Biochemist: The target is the DUF4402 domain-containing protein from Taibaiella lutea: MKKILMLATLIVSGAAVSQAQTSQTANLSVTVSDVKTITINSGAAPAFALASTADYTAVSGATGLSASTPTNVTVVSRGAYKVKATLSNDLTNATATNGASSIPGSKLGISVSGATTQSGETAPTVISTNTVFTNGGGTIADIIKTASAGNVGGTLGTTFSVNYKLGNFPGVINLATGSFTANVVYTIEAN

The starting minibinder is: ETVRERAAREAEEYAKRRPRAYRVKKDGRDVYVAEVVLVFVVADPEELAKYGLRRAGDDDDDDS

Folding the sequences together gives this model.
Amino acid sequence: MKKILMLATLIVSGAAVSQAQTSQTANLSVTVSDVKTITINSGAAPAFALASTADYTAVSGATGLSASTPTNVTVVSRGAYKVKATLSNDLTNATATNGASSIPGSKLGISVSGATTQSGETAPTVISTNTVFTNGGGTIADIIKTASAGNVGGTLGTTFSVNYKLGNFPGVINLATGSFTANVVYTIEAN
Amino acid sequence: ETVRERAAREAEEYAKRRPRAYRVKKDGRDVYVAEVVLVFVVADPEELAKYGLRRAGDDDDDDS
Repeated sequence: MKKILMLATLIVSGAAVSQAQTSQTANLSVTVSDVKTITINSGAAPAFALASTADYTAVSGATGLSASTPTNVTVVSRGAYKVKATLSNDLTNATATNGASSIPGSKLGISVSGATTQSGETAPTVISTNTVFTNGGGTIADIIKTASAGNVGGTLGTTFSVNYKLGNFPGVINLATGSFTANVVYTIEAN
Repeated sequence: ETVRERAAREAEEYAKRRPRAYRVKKDGRDVYVAEVVLVFVVADPEELAKYGLRRAGDDDDDDS
């Protein structure tokens, strides 16, 4: 009787300890989205103004006329990335009445400068020299890219400047007065 | 308004509409894009005369 009671007490104590050690799992779900974004920080509307004979000379020749501001861009990507630039069309003056209504896309060029590098990251490859579009618009591939890594490891993202130059266009004097516009679309992709 | 002031004003107006960063579907995948507008301003004929520049075919009557 006493030995059976002591055994029952031990069994009850063991069961209480067993229930106190019984674990419960909470399901924690972490969803990790692909991070690949592009943001224009400044220079969303770079401008060219023909305000002097030097400006006309610059557009006519290989020196070229630089836009008023670069476009400053931030890209964020978890993995290797590339950016392409697409010119929608020739620069067009829709209200032209007194001269040529377009500037050929081959007269517009871009270059990339000032690309930031994250700590412990290989510097991205950029087009560092002026590279022109094509007539009617078109794409310049790989204006900035990385071979094997993204840019989320330290300071988030990479910033860079896109510089715009318009040159080798002696026909500039025959343009209609007014404003010529086109879009440049920057697309970030996996590399 | 000078041509530089016009170019700056037009750029400011476009910048208020920009920057644009948006997502599009391409081949069933999200693609992130940013859009920039380039503005190139050519002066009115009166401003061209200030620079001593002329369009093809214009006459100069300044030789009195």

Structural biologist: Every structure and outcome here comes from computational prediction rather than measurement.

Biochemist: The first trial changes the binder's proline 19 to serine and alanine 43 to methionine. Is this a poorer binder than the parent sequence?

Structural biologist: Yes, it is predicted to be poorer. In the parent, both sit in loops: Pro19 rests against the target's Ile40, and Ala43 grazes its Leu50 and Thr177. The variant cannot be placed reliably on the target. Serine may loosen a loop that proline stiffens, or methionine may need too much room.

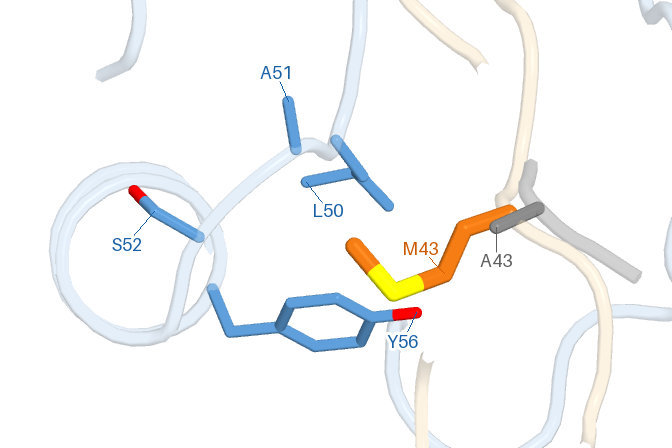
Alanine 43 to methionine near the target's Leu50, Ala51, Ser52 and Tyr56, with the old side chain gray, the new one orange and target residues blue. In every panel, a dashed line is a polar contact in that particular model; the text counts only contacts that most of the models share.

Biochemist: What would you expect from alanine 21 to threonine, alanine 34 to arginine and leucine 53 to tyrosine?

Structural biologist: Expect weaker binding. Ala21, in the binder's first strand, skims the target's Ile38, and Leu53, in a loop, lies against its Thr53 and Tyr56. Ala34, in the second strand, nestles against the target's Ile38 and Ile40. A long, charged arginine seems ill suited to that greasy spot, but with no dependable model of the complex, that is only an inference.

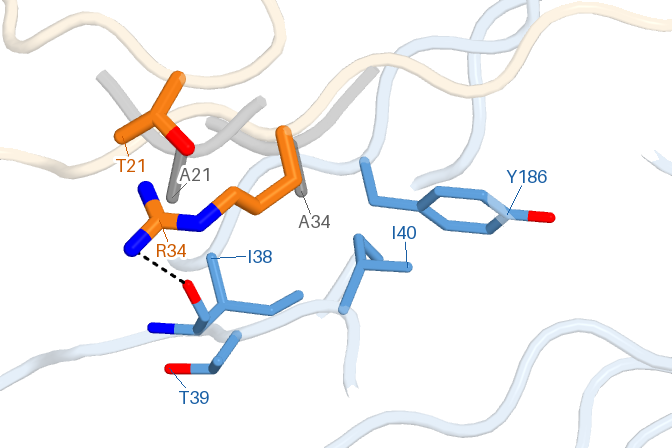
Alanine 34 to arginine and alanine 21 to threonine, with the target's Ile38, Thr39, Ile40 and Tyr186.

Biochemist: True or false: alanine 11 to leucine with arginine 55 to methionine strengthens binding.

Structural biologist: False; predicted binding gets weaker. Ala11, in the binder's first helix, sits against the target's Ala45, and the loop residue Arg55 hydrogen-bonds to the backbone of the target's Asn98. Methionine's side chain cannot donate that bond, and leucine might crowd the helix, though the variant's position is too uncertain to tell.

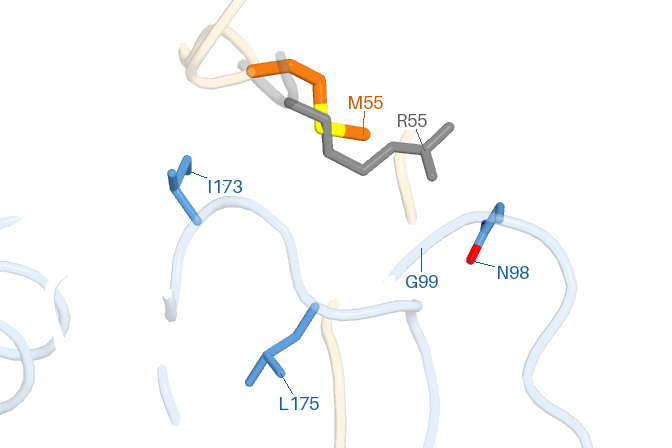
Arginine 55 to methionine, overlaid on the parent's pose, near the target's Asn98, Gly99, Ile173 and Leu175.

Biochemist: Would a variant with alanine 34 to tyrosine, valine 36 to glutamine and valine 41 to asparagine be preferred over the parent sequence?

Structural biologist: No, the parent is predicted to bind better, and the variant finds no convincing fit. All three lie in the binder's second strand, whose backbone pairs with the target's: Ala34 with Tyr186, Val36 with Val184, and Val41 with Phe48 and Leu50. Val36 also tucks against the target's Ile40, Pro46 and Tyr186. Polar amides in place of strand-favoring valines could weaken this pairing, and tyrosine may be too large.

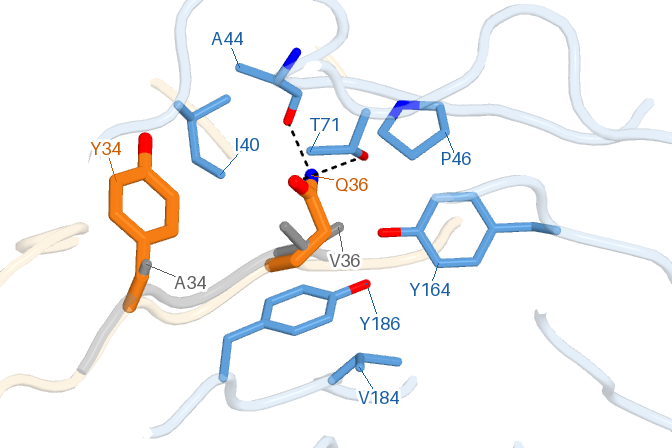
Valine 36 to glutamine and alanine 34 to tyrosine, among target residues including Ile40, Pro46, Val184 and Tyr186.

Biochemist: Are valine 3 to proline, alanine 7 to leucine and alanine 15 to valine likely to hurt the interaction?

Structural biologist: Yes, the prediction is that together they hurt it. Along the binder's first helix, Val3 meets the target's Leu50 and Ala51, Ala7 meets Ala49, and Ala15 brushes Ala44 and Ala45. No trustworthy complex emerges for the variant. Larger side chains might push this close-lying helix away, and proline could disturb its start.

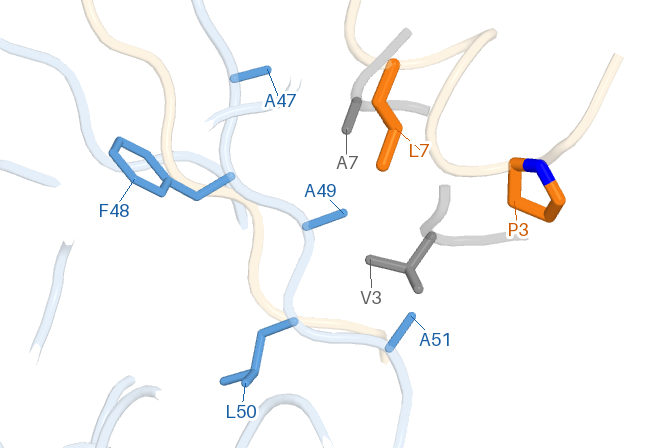
Alanine 7 to leucine and valine 3 to proline, beside the target's stretch from Ala47 to Ala51.

Biochemist: In what direction, if any, would alanine 11 to methionine, alanine 15 to tryptophan and phenylalanine 40 to leucine move binding?

Structural biologist: Downward, by prediction, with the binder's placement unresolved. The two helix alanines near the target's Ala45 give way to much bulkier residues. Meanwhile Phe40, in the binder's second strand, occupies a hydrophobic pocket formed by the target's Phe48, Leu50, Ile103, Leu166, Leu175 and Phe180, which leucine would fill less fully. This trial cannot separate those effects.

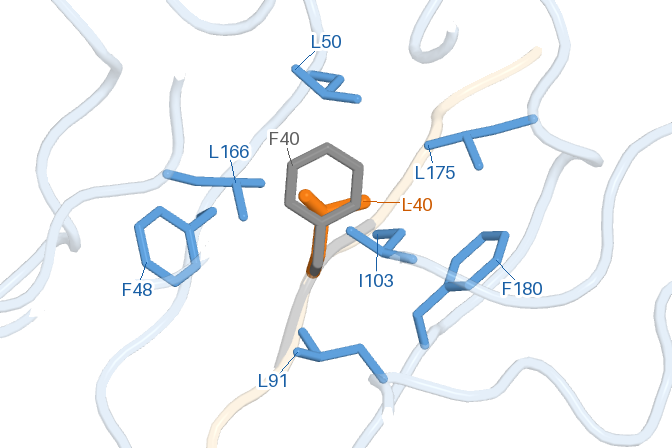
Phenylalanine 40 to leucine, among target residues including Phe48, Leu50, Ile103, Leu166, Leu175 and Phe180.

Biochemist: Do arginine 4 to histidine, arginine 6 to glutamate and proline 45 to glycine make a poorer binder?

Structural biologist: Yes, a poorer one in the prediction. In the parent's first helix, Arg4 forms a salt bridge with the target's Asp55, and Arg6 hydrogen-bonds to its Ser179. Pro45, in the second helix, touches the target's Thr177. The variant has no settled placement, perhaps because histidine is shorter and mostly neutral, glutamate reverses a charge, and glycine adds flexibility.

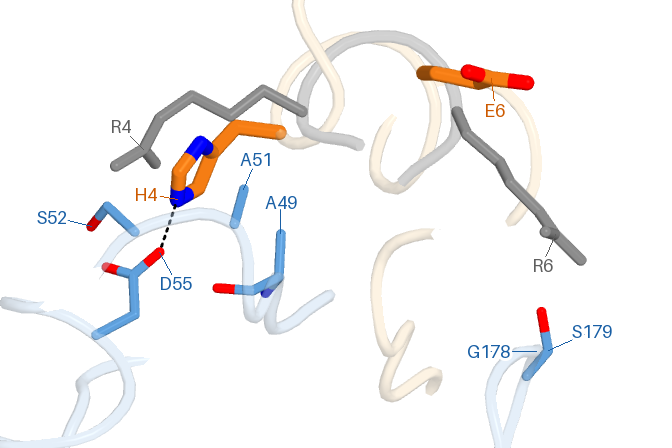
Arginine 4 to histidine and arginine 6 to glutamate, near target residues including Ala51, Asp55 and Ser179.

Biochemist: What should I expect from alanine 7 to lysine with alanine 34 to methionine?

Structural biologist: Expect weaker binding, again without a reliable complex. The binder's Ala7 lies against the target's Ala49, and Ala34 against its Ile38 and Ile40. Methionine is hydrophobic, yet this variant falls behind like those with arginine or tyrosine at 34. That suggests limited room, although each comes with other substitutions.

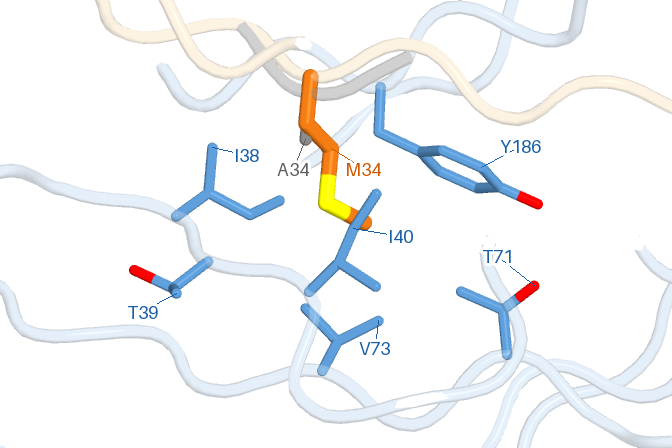
Alanine 34 to methionine, near target residues including Ile38, Ile40, Thr71 and Tyr186.

Biochemist: True or false: tyrosine 14 to arginine, phenylalanine 40 to leucine and alanine 56 to glutamate strengthen binding.

Structural biologist: False; predicted binding is essentially unchanged, so the parent sequence stays. Leu40 keeps the backbone bond to the target's Phe180 and most of the pocket, losing Leu166 and Leu175. In the first helix, Arg14 retains the target's Thr181 but not Ala45, while Glu56 gives up a faint loop contact with its Asn174. Elsewhere, the binder's Glu12 and Arg20 gain contacts and Tyr51 loses some. Leucine at 40 looks tolerable, which points toward the enlarged alanines as the earlier problem.

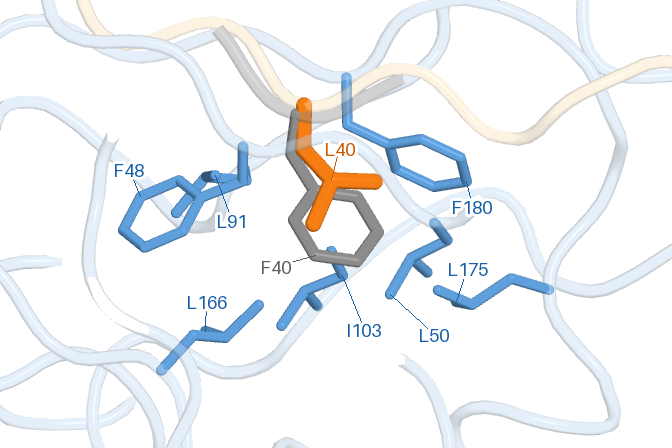
Phenylalanine 40 to leucine, with target residues including Phe48, Leu50, Ile103 and Phe180.

Biochemist: Would valine 3 to lysine with alanine 15 to tyrosine be preferred for engaging the target?

Structural biologist: No, the predictions prefer the parent sequence and leave the variant's position unclear. Lysine brings a charge to where the binder's Val3 meets the target's Leu50 and Ala51. Tyrosine, like valine and tryptophan before it, adds bulk at 15 near the target's Ala44. Crowding would fit all three variants, but none isolates it.

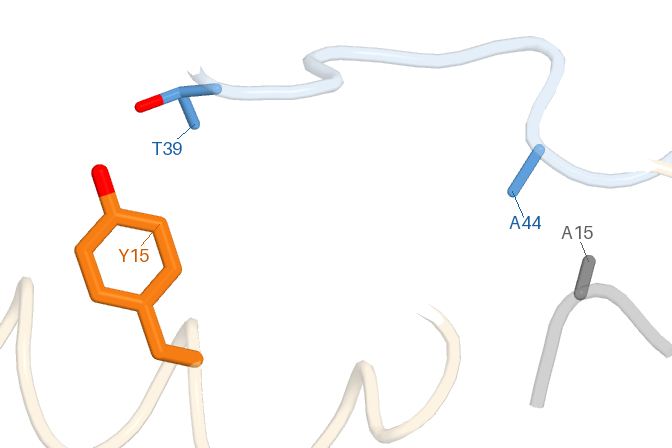
Alanine 15 to tyrosine, overlaid on the parent's pose, near the target's Thr39 and Ala44.

Biochemist: Is phenylalanine 40 to lysine with valine 41 to proline likely to hurt?

Structural biologist: Yes, it is predicted to hurt, and no credible complex forms in the model. Lysine would bury a charge in the pocket that accepts phenylalanine or leucine. The binder's Val41 pairs through its backbone with the target's Phe48 and Leu50, and proline has no amide hydrogen to donate. Like asparagine earlier, it is also a poor strand former. Either substitution could be responsible.

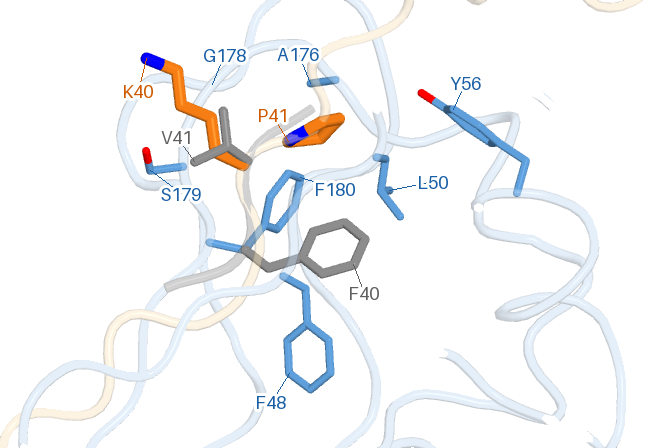
Phenylalanine 40 to lysine and valine 41 to proline, near target residues including Phe48, Leu50 and Phe180.

Biochemist: Which way, if any, would glutamate 35 to leucine and leucine 53 to methionine move binding?

Structural biologist: Predicted binding stays put, and so does the parent sequence. In the binder's second strand, Leu35 still touches the target's Asn183 but loses glutamate's hydrogen bond to it and the contact with Val185. Met53 lies against the target's Thr53 and Tyr56 as leucine does, and the binder's Phe40 slips off Leu175. The hydrogen bond appears dispensable here.

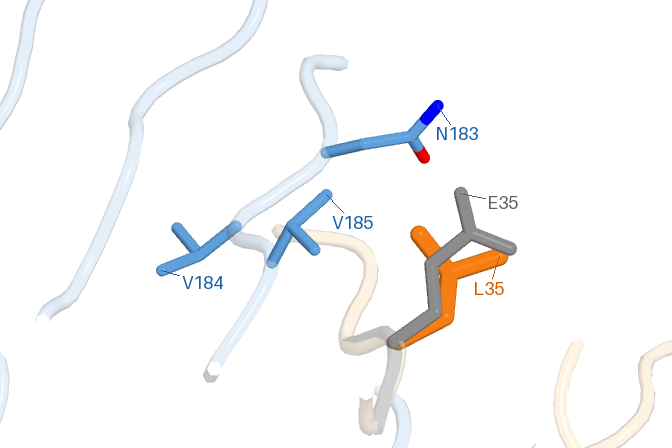
Glutamate 35 to leucine, beside the target's Asn183, Val184 and Val185.

Biochemist: Is the variant with tyrosine 32 to tryptophan and valine 42 to proline a poorer binder?

Structural biologist: No, it is predicted to be a far better binder, and it becomes the parent sequence. Oddly, both positions lose contacts. Trp32, in the second strand, keeps the target's Thr37 but drops Lys36 and the backbone bond to Ile188. Pro42 keeps the target's Phe180 but gives up Leu175, Ala176, Thr177 and the backbone bond to Gly178. Nearby, the binder's Ala43 gains a backbone hydrogen bond to the target's Tyr56; its Arg20 also reaches Ala44, and its Val36 trades Pro46 for Val184.

These contacts don't readily explain so large a gain. Position 42 lies just past the strand, where proline might fix the loop in a useful shape, but tryptophan could matter as much.

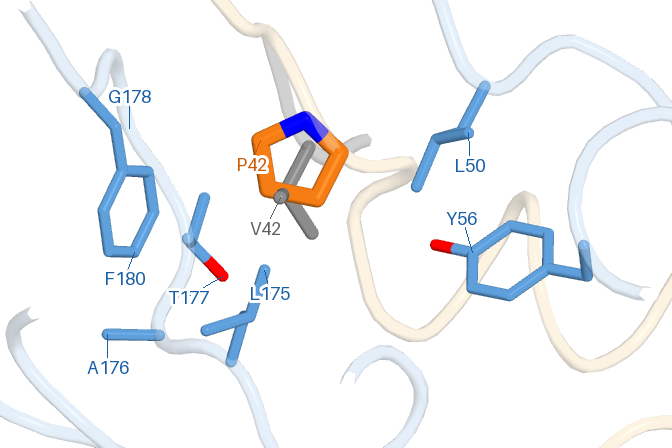
Valine 42 to proline, near target residues including Tyr56, Leu175, Thr177, Gly178 and Phe180.

Biochemist: What would you expect from adding alanine 21 to serine, proline 45 to asparagine and tyrosine 51 to methionine?

Structural biologist: Expect stronger binding; all three carry forward into the parent sequence. Where alanine only skims the target's Ile38, Ser21 hydrogen-bonds to its backbone. In the second helix, Met51 gives up tyrosine's hydrogen bonds to the target's Leu50, Ala51 and Thr53, but fits against Ala51, Ser52, Thr53 and Tyr56. Asn45 only brushes the target's Asn98 and Thr177, and the binder's Arg55 loses touch with Ile173. Serine's new bond and methionine's flexible fit are plausible contributors, though neither is isolated.

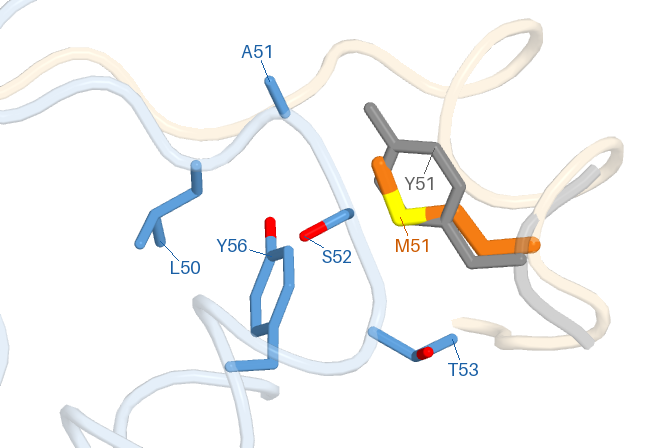
Tyrosine 51 to methionine, with the target's Leu50, Ala51, Ser52, Thr53 and Tyr56.

Biochemist: True or false: lysine 16 to alanine with aspartate 44 to threonine strengthens binding.

Structural biologist: False; computed binding is about the same, and neither substitution is kept. Position 16, in the binder's first helix, makes no lasting target contact either way, and loop residue 44 just grazes the target's Thr177 before and after. The binder's Phe40 picks up the target's Val172, while its Arg55 loses Asn174. Such peripheral substitutions probably have little to act on.

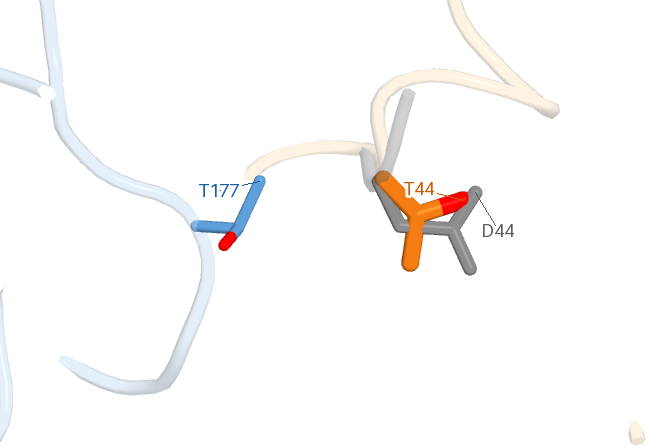
Aspartate 44 to threonine, beside the target's Thr177.

Biochemist: Which design comes out best overall?

Structural biologist: The one carrying Ser21, Trp32, Pro42, Asn45 and Met51. It is predicted to bind far better than the start, with a confidently modelled interface in which Trp32 also makes the Lys36 contact and Ile188 backbone bond. Its sequence is: ETVRERAAREAEEYAKRRPRSYRVKKDGRDVWVAEVVLVFVPADNEELAKMGLRRAGDDDDDDS

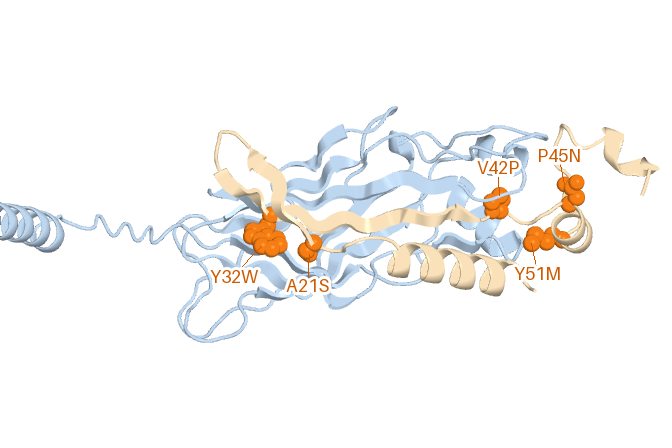
The final complex, with the target pale blue, the binder pale orange and side chains that differ from the start as orange spheres.

Biochemist: So what does this target want from a binder?

Structural biologist: The predictions favor a strand, binder residues 32 to 41, whose backbone pairs with the target's Ala44 to Leu50 on one side and Phe180 to Ile188 on the other. It carries a small alanine at 34, hydrophobic Val36 and Leu38, phenylalanine or leucine in the pocket at 40, and strand-forming valine at 41. Tryptophan at 32 and proline at 42 are favored as a pair, as is the combination of a hydrogen-bonding serine at 21, asparagine at 45 and methionine at 51 against the target's Tyr56. Binder positions 14, 16, 35, 44 and 56 look more forgiving.

The predictions argue against bulk at binder positions 7, 11, 15 and 34, polar or charged side chains at 36 and 40, proline within the strand, and replacing the contacts of Val3, Arg4 and Arg6. Those warnings all come from combined substitutions, so each one remains an inference.